Minibinder variants against Marispirochaeta glutamyl-tRNA amidotransferase

Target sequence: MPTVQEYQKQRMLIRKSDPRRADVLGLILDTAKKAAKEENRETTEADFIAAVKKQIKAMEKTVELVQANNGDTSSQVAEIAIMREYLPPMMSEKELNAAIDRILAEFPEEERIKKNQGKFMGRLKVLGDSVDMGMAARILSGKLG

Starting binder sequence: MSEIEKKAEKFLKKFEKFVEKFSATQLYRLQQDIAEIFAVLIKELEKSGDKEGAEIAKKLLNQMIQILEEKKRKQ

Computed backbone of the complex, before any changes:
Amino acid sequence: MPTVQEYQKQRMLIRKSDPRRADVLGLILDTAKKAAKEENRETTEADFIAAVKKQIKAMEKTVELVQANNGDTSSQVAEIAIMREYLPPMMSEKELNAAIDRILAEFPEEERIKKNQGKFMGRLKVLGDSVDMGMAARILSGKLG
Amino acid sequence: MSEIEKKAEKFLKKFEKFVEKFSATQLYRLQQDIAEIFAVLIKELEKSGDKEGAEIAKKLLNQMIQILEEKKRKQ
Repeated sequence: MPTVQEYQKQRMLIRKSDPRRADVLGLILDTAKKAAKEENRETTEADFIAAVKKQIKAMEKTVELVQANNGDTSSQVAEIAIMREYLPPMMSEKELNAAIDRILAEFPEEERIKKNQGKFMGRLKVLGDSVDMGMAARILSGKLG
Repeated sequence: MSEIEKKAEKFLKKFEKFVEKFSATQLYRLQQDIAEIFAVLIKELEKSGDKEGAEIAKKLLNQMIQILEEKKRKQ
């Protein structure tokens, strides 16, 4: 995965050839840097990924509102598509099921109960940004009878 | 043209001037703030039964978003 510094270089290199991507990347980088600055630390790849997710969510809210009012959302939809290119690949449902089964197998069967779901979600979080935690919660809930 | 619509047109001219020199990042952030505020405003107007006010707010929102989009494209 590229470093924050490599993304800054990309933004500067594409500013004239792909100005929309450059502007979107600039927004992501600004968002990531502000988040790290509030905690008085250097900007990390995790900050960048979190910034991408934050900006997608914000832009999706704008699209939903404008579409509901019969407005043109073609630019925002294109920008969301650009933002999604900067996310790491997500685990498939099949891969996530397998990962959850492996985690559960580390515990005695009597501990595989809904009361412990937070513990198992914490173990999944360690796998990083490739885990859709909403999907993981649904799969876990179904396995923990 | 209603008085609210006349005030909205005057506001949009001032708004366009206000954002004229904003950076792309500033335009995106303003777009987010506008969407957030107008979502609450429209919801409250509909909840109170003010359908005319809600429709005016929706039109104003769409026009503000369009102005911001045009400014992004001219940079």

All structures and changes in binding described here are computed predictions, not measurements.

Variant 1. Q31F and I65E were made in the starting binder, the first parent. Gln31 on helix 2 had rested against target Thr62, while Ile65 on helix 3 grazed target Thr62, Val66 and Gln76. Predicted binding was far weaker. The variant could not be placed reliably on the target, so crowding by the ring and partial burial of the new charge are only possible explanations.

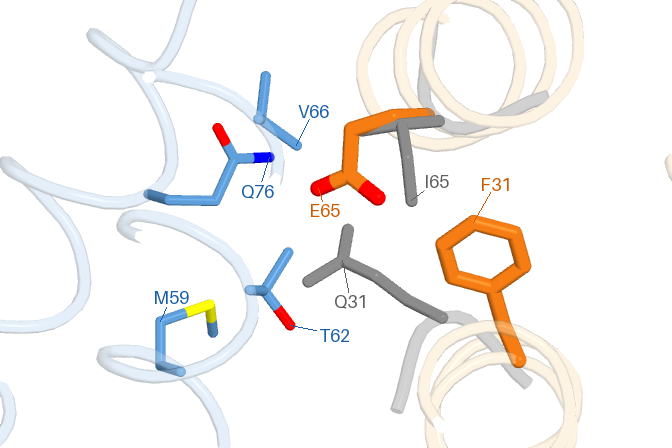
Q31F and I65E laid onto the parent's pose near target Met59, Thr62, Val66 and Gln76, with old side chains gray, new ones orange and target residues blue. These views use one predicted model apiece and draw its polar contacts as dashes; the text follows the consensus of the predictions, so the two can differ.

Variant 2. T25I and Y28F changed helix 2. Thr25 had touched target Asp30, and Tyr28 lay against target Asp23, Leu27, Met59 and Glu79, hydrogen bonding to the last. Predicted binding was essentially unchanged, and the parent stayed. Ile25 added target Gly26 and Leu27, while Phe28 kept the tyrosine's neighbors and added Val24. Extra nonpolar contact may have offset the lost hydrogen bond.

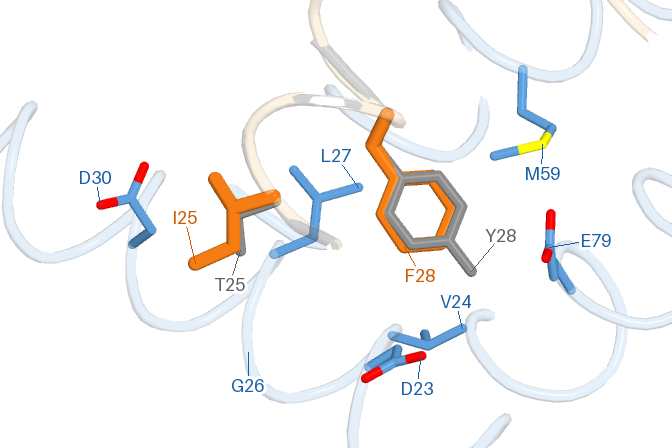
Y28F and T25I with target Asp23, Val24, Gly26, Leu27, Asp30, Met59 and Glu79.

Variant 3. A24V and A39N enlarged two helix 2 alanines, which had touched target Asp23 and Leu65, respectively. The modelled interaction got weaker. Val24 still met Asp23, but Asn39 only brushed Leu65, and the salt bridge from binder Lys72 to target Glu79 disappeared. A polar amide probably suits the leucine surface poorly, though either mutation could be responsible.

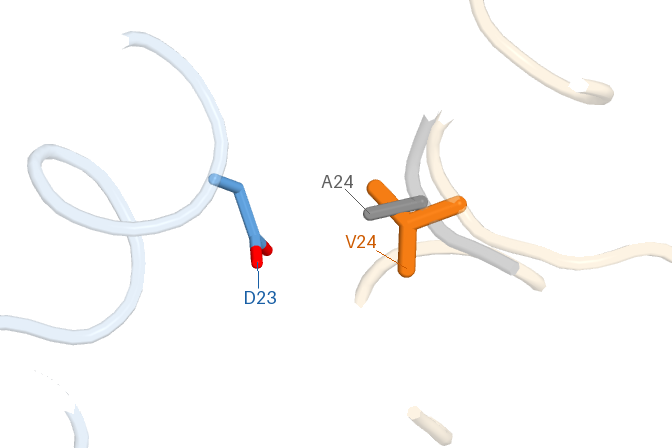
A24V beside target Asp23.

Variant 4. T25Y and K58T replaced the binder's contacts with target Asp30 and, from helix 3, target Asn69. The result was a large predicted loss. Tyr25 hydrogen bonded to target Lys34 and Thr58 to Asn69, but binder Arg29 lost its bonds to target Asp30 and Thr31, and binder Gln31 left target Thr62. The bulky tyrosine may have displaced its neighbors on helix 2.

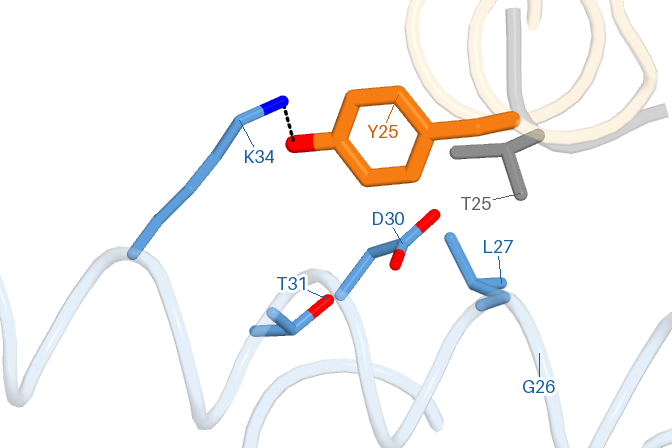
T25Y with target Gly26, Leu27, Asp30, Thr31 and Lys34.

Variant 5. R29E, F38L, A39E and R73E came together. Arg29 had formed a salt bridge with target Asp30 and a hydrogen bond with Thr31, close to the like-charged Lys34. Ala39 touched target Leu65, Phe38 skimmed it, and Arg73 skimmed target Ser75. This variant underperformed the parent in silico. Glu29 paired with Lys34 but sat near Asp30, apparently exchanging one repulsion for another. Glu39 still met Leu65, whereas Leu38 had no lasting contact.

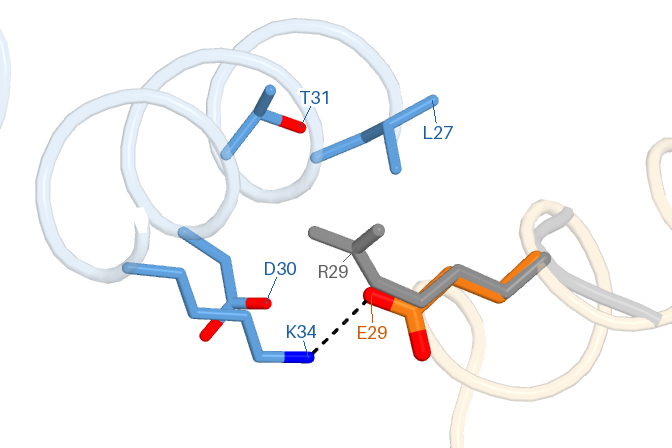
R29E with target Leu27, Asp30, Thr31 and Lys34.

Variant 6. Q32N shortened a helix 2 residue that hydrogen bonded to target Gln55 and touched Ala58, and L61W enlarged a helix 3 residue lying against target Leu65. Predicted binding was much weaker. Asn32 preserved the glutamine's contacts, and Trp61 reached target Thr62 as well as Leu65. However, binder Glu69 no longer rested on target Ser75, and the Lys72 salt bridge broke, suggesting that the indole shifted helix 3.

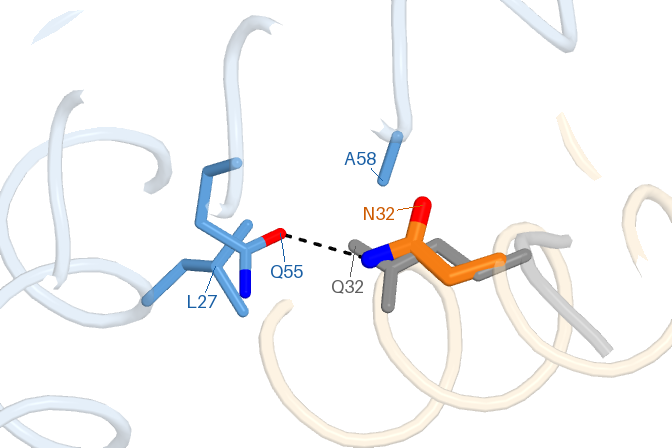
Q32N with target Leu27, Gln55 and Ala58.

Variant 7. Y28E and R29E put acids in place of the ring lying against target Leu27 and Met59 and the arginine paired with target Asp30. The modelled interaction got far weaker, and no dependable binding arrangement emerged. Removing an aromatic anchor while bringing negative charge toward target Asp23, Asp30 and Glu79 is a plausible cause.

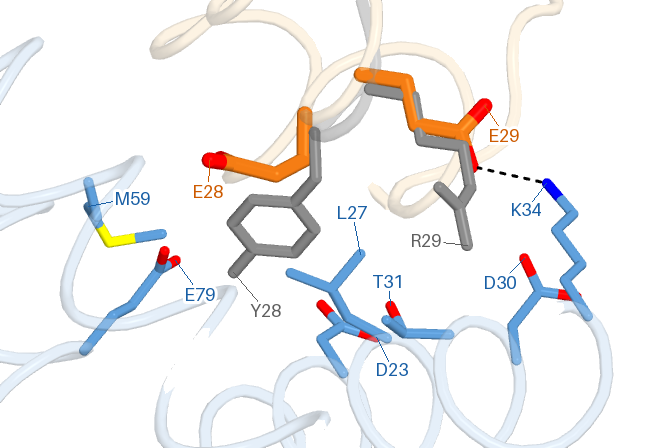
Y28E and R29E with target Asp23, Leu27, Asp30, Thr31, Lys34, Met59 and Glu79.

Variant 8. Q31I, F38Y, L61Q and E69K were combined. Gln31 had touched target Thr62, while Leu61 and, lightly, Phe38 met target Leu65. Glu69 hydrogen bonded to target Ser75 near the like-charged Glu79. A large predicted loss followed. Gln61 hydrogen bonded to target Asn69, and Lys69 to target Gln76 and the Asp72 backbone. Yet Ile31 only grazed Thr62, binder Ala35 left it, and Gln61 gave up Leu65. The new polar bonds seemingly could not replace that close packing.

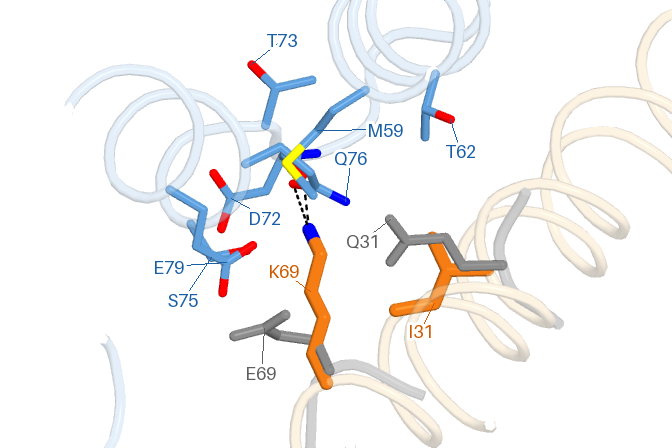
E69K and Q31I with target Met59, Thr62, Asp72, Ser75, Gln76 and Glu79.

Variant 9. R29M and A39M placed methionines where Arg29 had bonded to target Asp30 and Thr31 and where Ala39 had touched target Leu65. Predicted binding was weaker. Met29 lay against target Leu27, and Met39 found no partner beyond Leu65. Methionine cannot reproduce the arginine's polar bonds, which probably contributed.

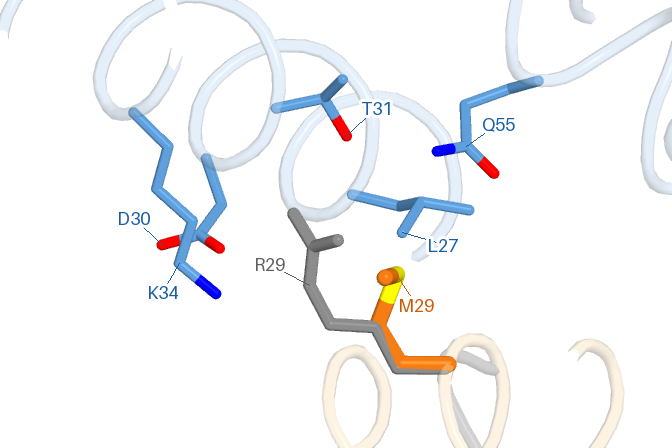
R29M with target Leu27, Asp30, Thr31, Lys34 and Gln55.

Variant 10. R29Y and Q32N altered the arginine bonded to target Asp30 and Thr31 and the glutamine contacting target Gln55 and Ala58. The modelled interaction got stronger, and this variant became the parent. Tyr29 lay against target Leu27 and Asp30 and hydrogen bonded to Asp30 and to both side chain and backbone of Thr31. Asn32 retained the glutamine's partners. Tyrosine plausibly combined packing and polar bonding without a positive charge beside target Lys34, although neither mutation was tested alone.

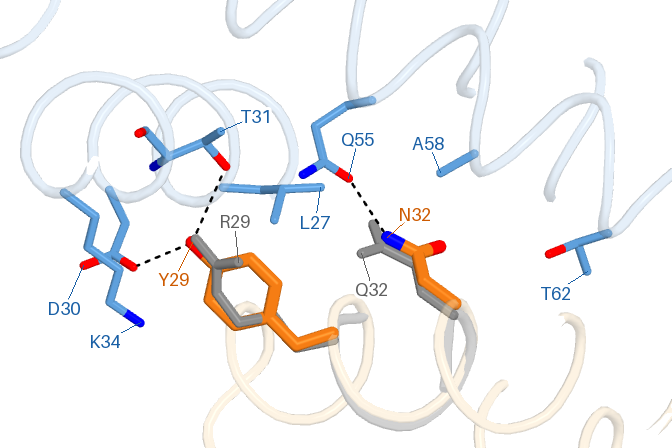
R29Y and Q32N with target Leu27, Asp30, Thr31, Lys34, Gln55 and Ala58.

Variant 11. A24G, Y28F, L61F and E69R were made in the new parent. Ala24 had touched target Asp23, Tyr28 hydrogen bonded to target Glu79, Leu61 met target Leu65, and Glu69 bonded to target Ser75. The set gave a predicted loss. Gly24 lost its contact, although Phe28 added target Val24, Phe61 added target Val66, and Arg69 formed a salt bridge with target Asp72. Glycine may also have destabilized helix 2, but the contacts identify no single cause.

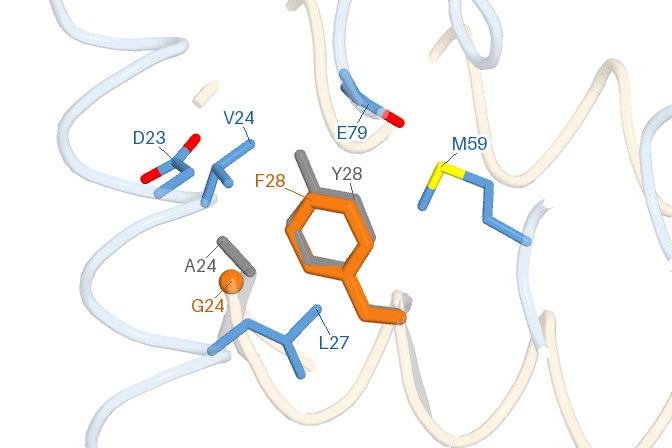
Y28F and A24G with target Asp23, Val24, Leu27, Met59 and Glu79.

Variant 12. The mutations were T25R, Y28W, F38V and N62F. In this parent Thr25 touched target Leu27 and Asp30, Tyr28 sat against target Leu27 and Met59, and Phe38 brushed target Leu65. Asn62 on helix 3 hydrogen bonded to the backbone of target Asn69. The variant badly underperformed in silico and had no trustworthy placement. Three larger side chains may have overfilled the interface, and phenylalanine could not supply the asparagine's hydrogen bond.

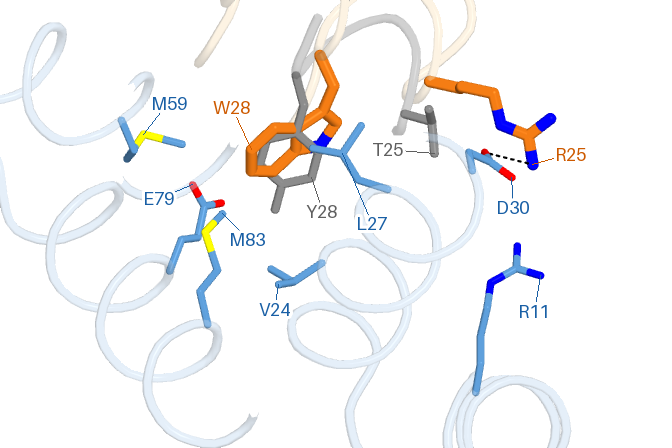
Y28W and T25R with target Arg11, Val24, Leu27, Asp30, Met59 and Glu79.

Variant 13. Y28F removed the hydroxyl bonded to target Glu79, and I42L changed a helix 2 residue in marginal contact with target Leu65 and Asn69. There was no appreciable predicted change, so the parent was kept. Phe28 again added target Val24, and Leu42 stayed peripheral. As in variant 2, the ring seemed to matter more than its hydroxyl.

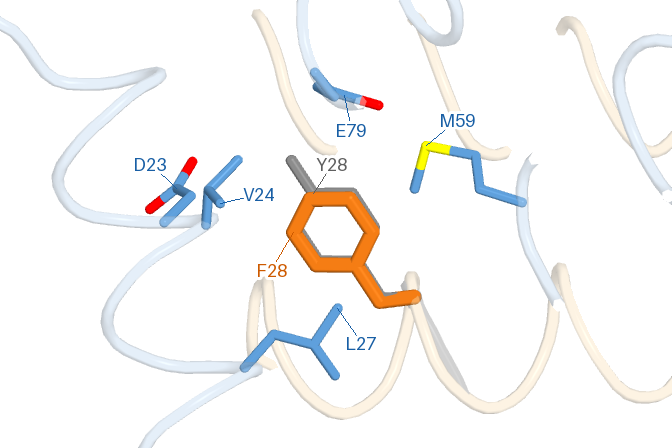
Y28F with target Asp23, Val24, Leu27, Met59 and Glu79.

Variant 14. A24Y, Y29F, A39G and K58Y replaced the alanines touching target Asp23 and Leu65, the tyrosine bonded to target Asp30 and Thr31, and the lysine against target Asn69. Predicted binding fell sharply. Phe29 kept only target Leu27, Gly39 hardly reached Leu65, and Tyr58 stayed against Asn69. Tyr24 reached target Glu79, while binder Tyr28 moved toward target Gln55 and binder Thr25 lost its contacts. Both the missing hydroxyl and crowding around position 24 probably contributed.

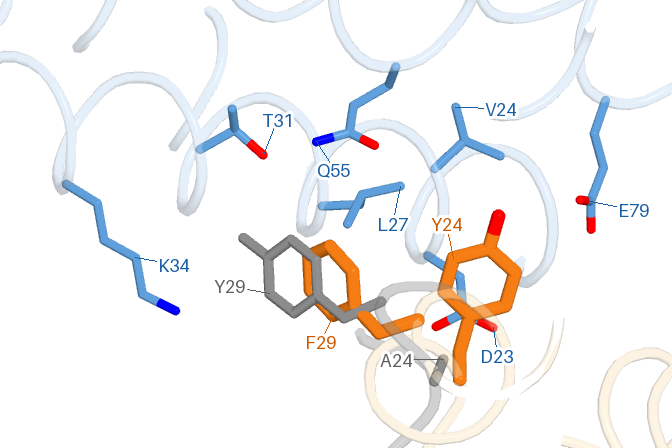
Y29F and A24Y with target Asp23, Val24, Leu27, Thr31, Lys34, Gln55 and Glu79.

Variant 15. Q31N, F38K, A39M and N62S were introduced together. In the parent, Gln31 touched target Thr62 and hydrogen bonded to Gln76, Ala39 and, faintly, Phe38 met target Leu65, and Asn62 bonded to the target Asn69 backbone. The predicted loss was large, and the position of the binder was uncertain. The shorter side chains at 31 and 62 may have been unable to reach their partners.

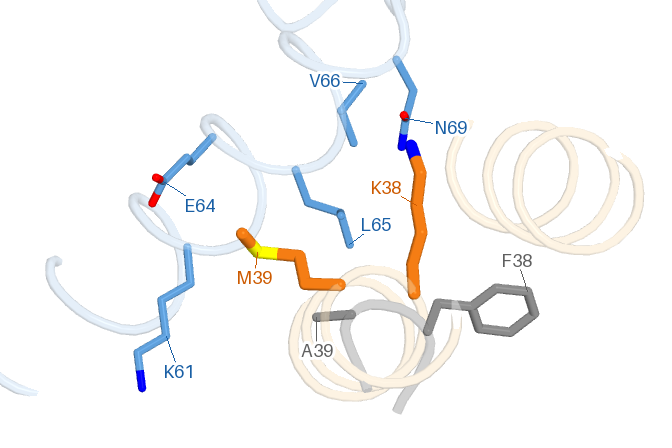
A39M and F38K laid onto the parent's pose near target Lys61, Glu64, Leu65, Val66 and Asn69.

Variant 16. A35M lengthened a helix 2 residue touching target Thr62, and I65E charged one that now lay against target Val66. The modelled interaction weakened. Met35 added target Leu65, and Glu65 kept Val66 while hydrogen bonding to target Gln76. Meanwhile binder Ala39 lost Leu65, and binder Glu69 no longer rested on target Ser75. Methionine may have wedged the surfaces apart, and a carboxylate beside valine is probably costly to bury.

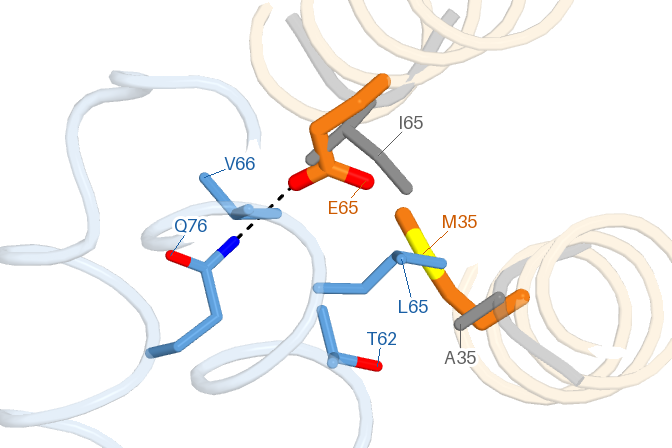
A35M and I65E with target Thr62, Leu65, Val66 and Gln76.

Variant 17. T25I and Y28F were joined by I65V and E69V. Thr25 had touched target Leu27 and Asp30, Tyr28 bonded to target Glu79, Ile65 met target Val66, and Glu69 bonded to target Ser75 near Glu79. This variant outperformed the parent in silico and replaced it. Ile25 met target Gly26 and Asp30, and Phe28 added Val24. Val65 touched target Thr62 and Val66, binder Asn62 also reached Val66, and Val69 rested on Ser75. Since the first two mutations were neutral on the earlier parent, a closer helix 3 fit and less repulsion from Glu79 are likely, though unisolated, explanations.

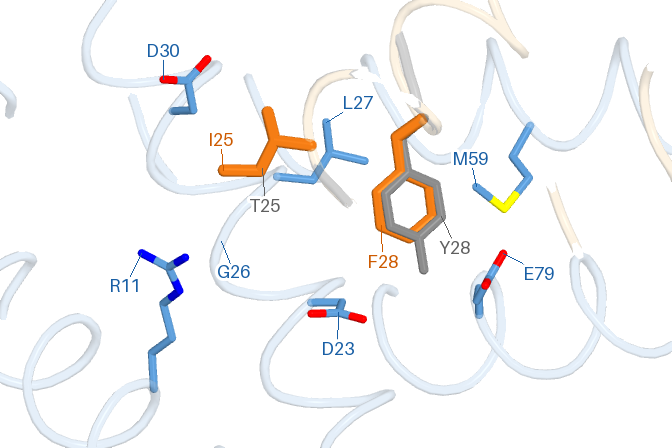
Y28F and T25I with target Arg11, Asp23, Gly26, Leu27, Asp30, Met59 and Glu79.

Variant 18. I34V trimmed a helix 2 residue with no persistent target contact, and V69T added a hydroxyl beside target Ser75. Predicted binding stayed about level, leaving the parent in place. Val34 remained out of contact. Thr69 hydrogen bonded to target Gln76, while the salt bridge from binder Lys72 to target Glu79 was lost, so these changes may have balanced.

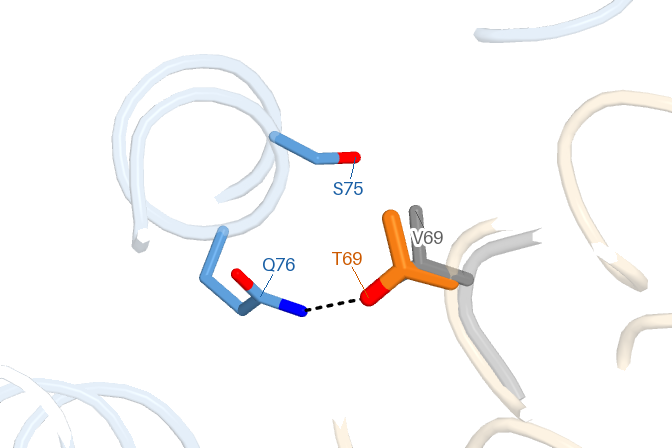
V69T with target Ser75 and Gln76.

Variant 19. A24K, F28I, E55L and N62H were combined. Ala24 had touched target Asp23, and Phe28 spanned target Asp23, Val24, Leu27, Met59 and Glu79. On helix 3, Glu55 grazed target Asn69, while Asn62 bonded to its backbone. Predicted binding was far weaker. Lys24 gained a salt bridge with Asp23 and Leu55 stayed marginal, but Ile28 retained only Leu27. His62 touched target Val66 and Gly71 without the backbone bond. Losing the ring and that bond probably outweighed the new charge pair.

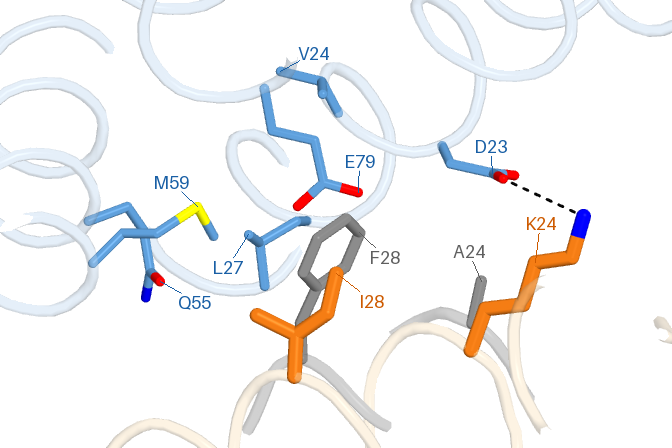
F28I and A24K with target Asp23, Val24, Leu27, Gln55, Met59 and Glu79.

The best design was variant 17, carrying T25I, Y28F, R29Y, Q32N, I65V and E69V. Its interface was modelled with confidence, and its predicted binding was far stronger than that of the starting binder.

Final binder sequence: MSEIEKKAEKFLKKFEKFVEKFSAIQLFYLQNDIAEIFAVLIKELEKSGDKEGAEIAKKLLNQMVQILVEKKRKQ

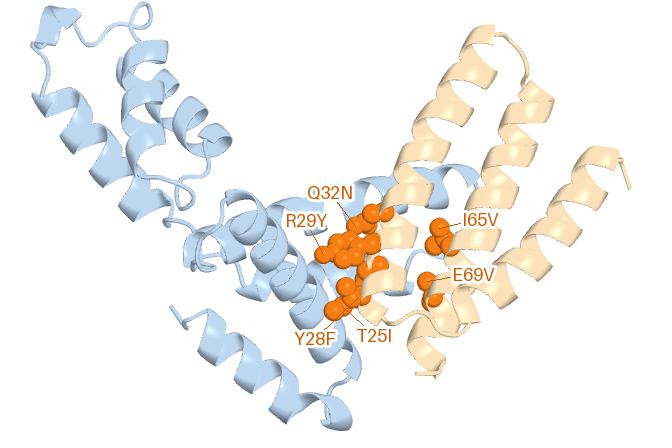
The final complex, with the target pale blue, the binder pale orange and side chains that differ from the start as orange spheres.

Because mutations always came in groups, the preferences at individual positions are inferences. On binder helix 2, the predictions favor phenylalanine or tyrosine at 28, against target Leu27 and Met59, and tyrosine at 29, where it can hydrogen bond to target Asp30 and Thr31. They also favor threonine or isoleucine at 25, glutamine at 31 against target Thr62, an amide at 32 for target Gln55, and alanine at 24, 35 and 39.

On helix 3, the predictions favor leucine at 61 against target Leu65, asparagine at 62 for the target Asn69 backbone, and a compact nonpolar residue at 65 against target Val66. Position 69 appears to suit small, uncharged valine or threonine. The best design also kept binder Lys58 against target Asn69 and binder Lys72 paired with target Glu79.

The predictions argue against acids at binder positions 28, 29 and 65, bulky residues at 24, 25 and 61, and glycine in place of the contacting alanines. A new hydrogen bond or salt bridge was repeatedly insufficient for a predicted gain when existing packing was lost with it.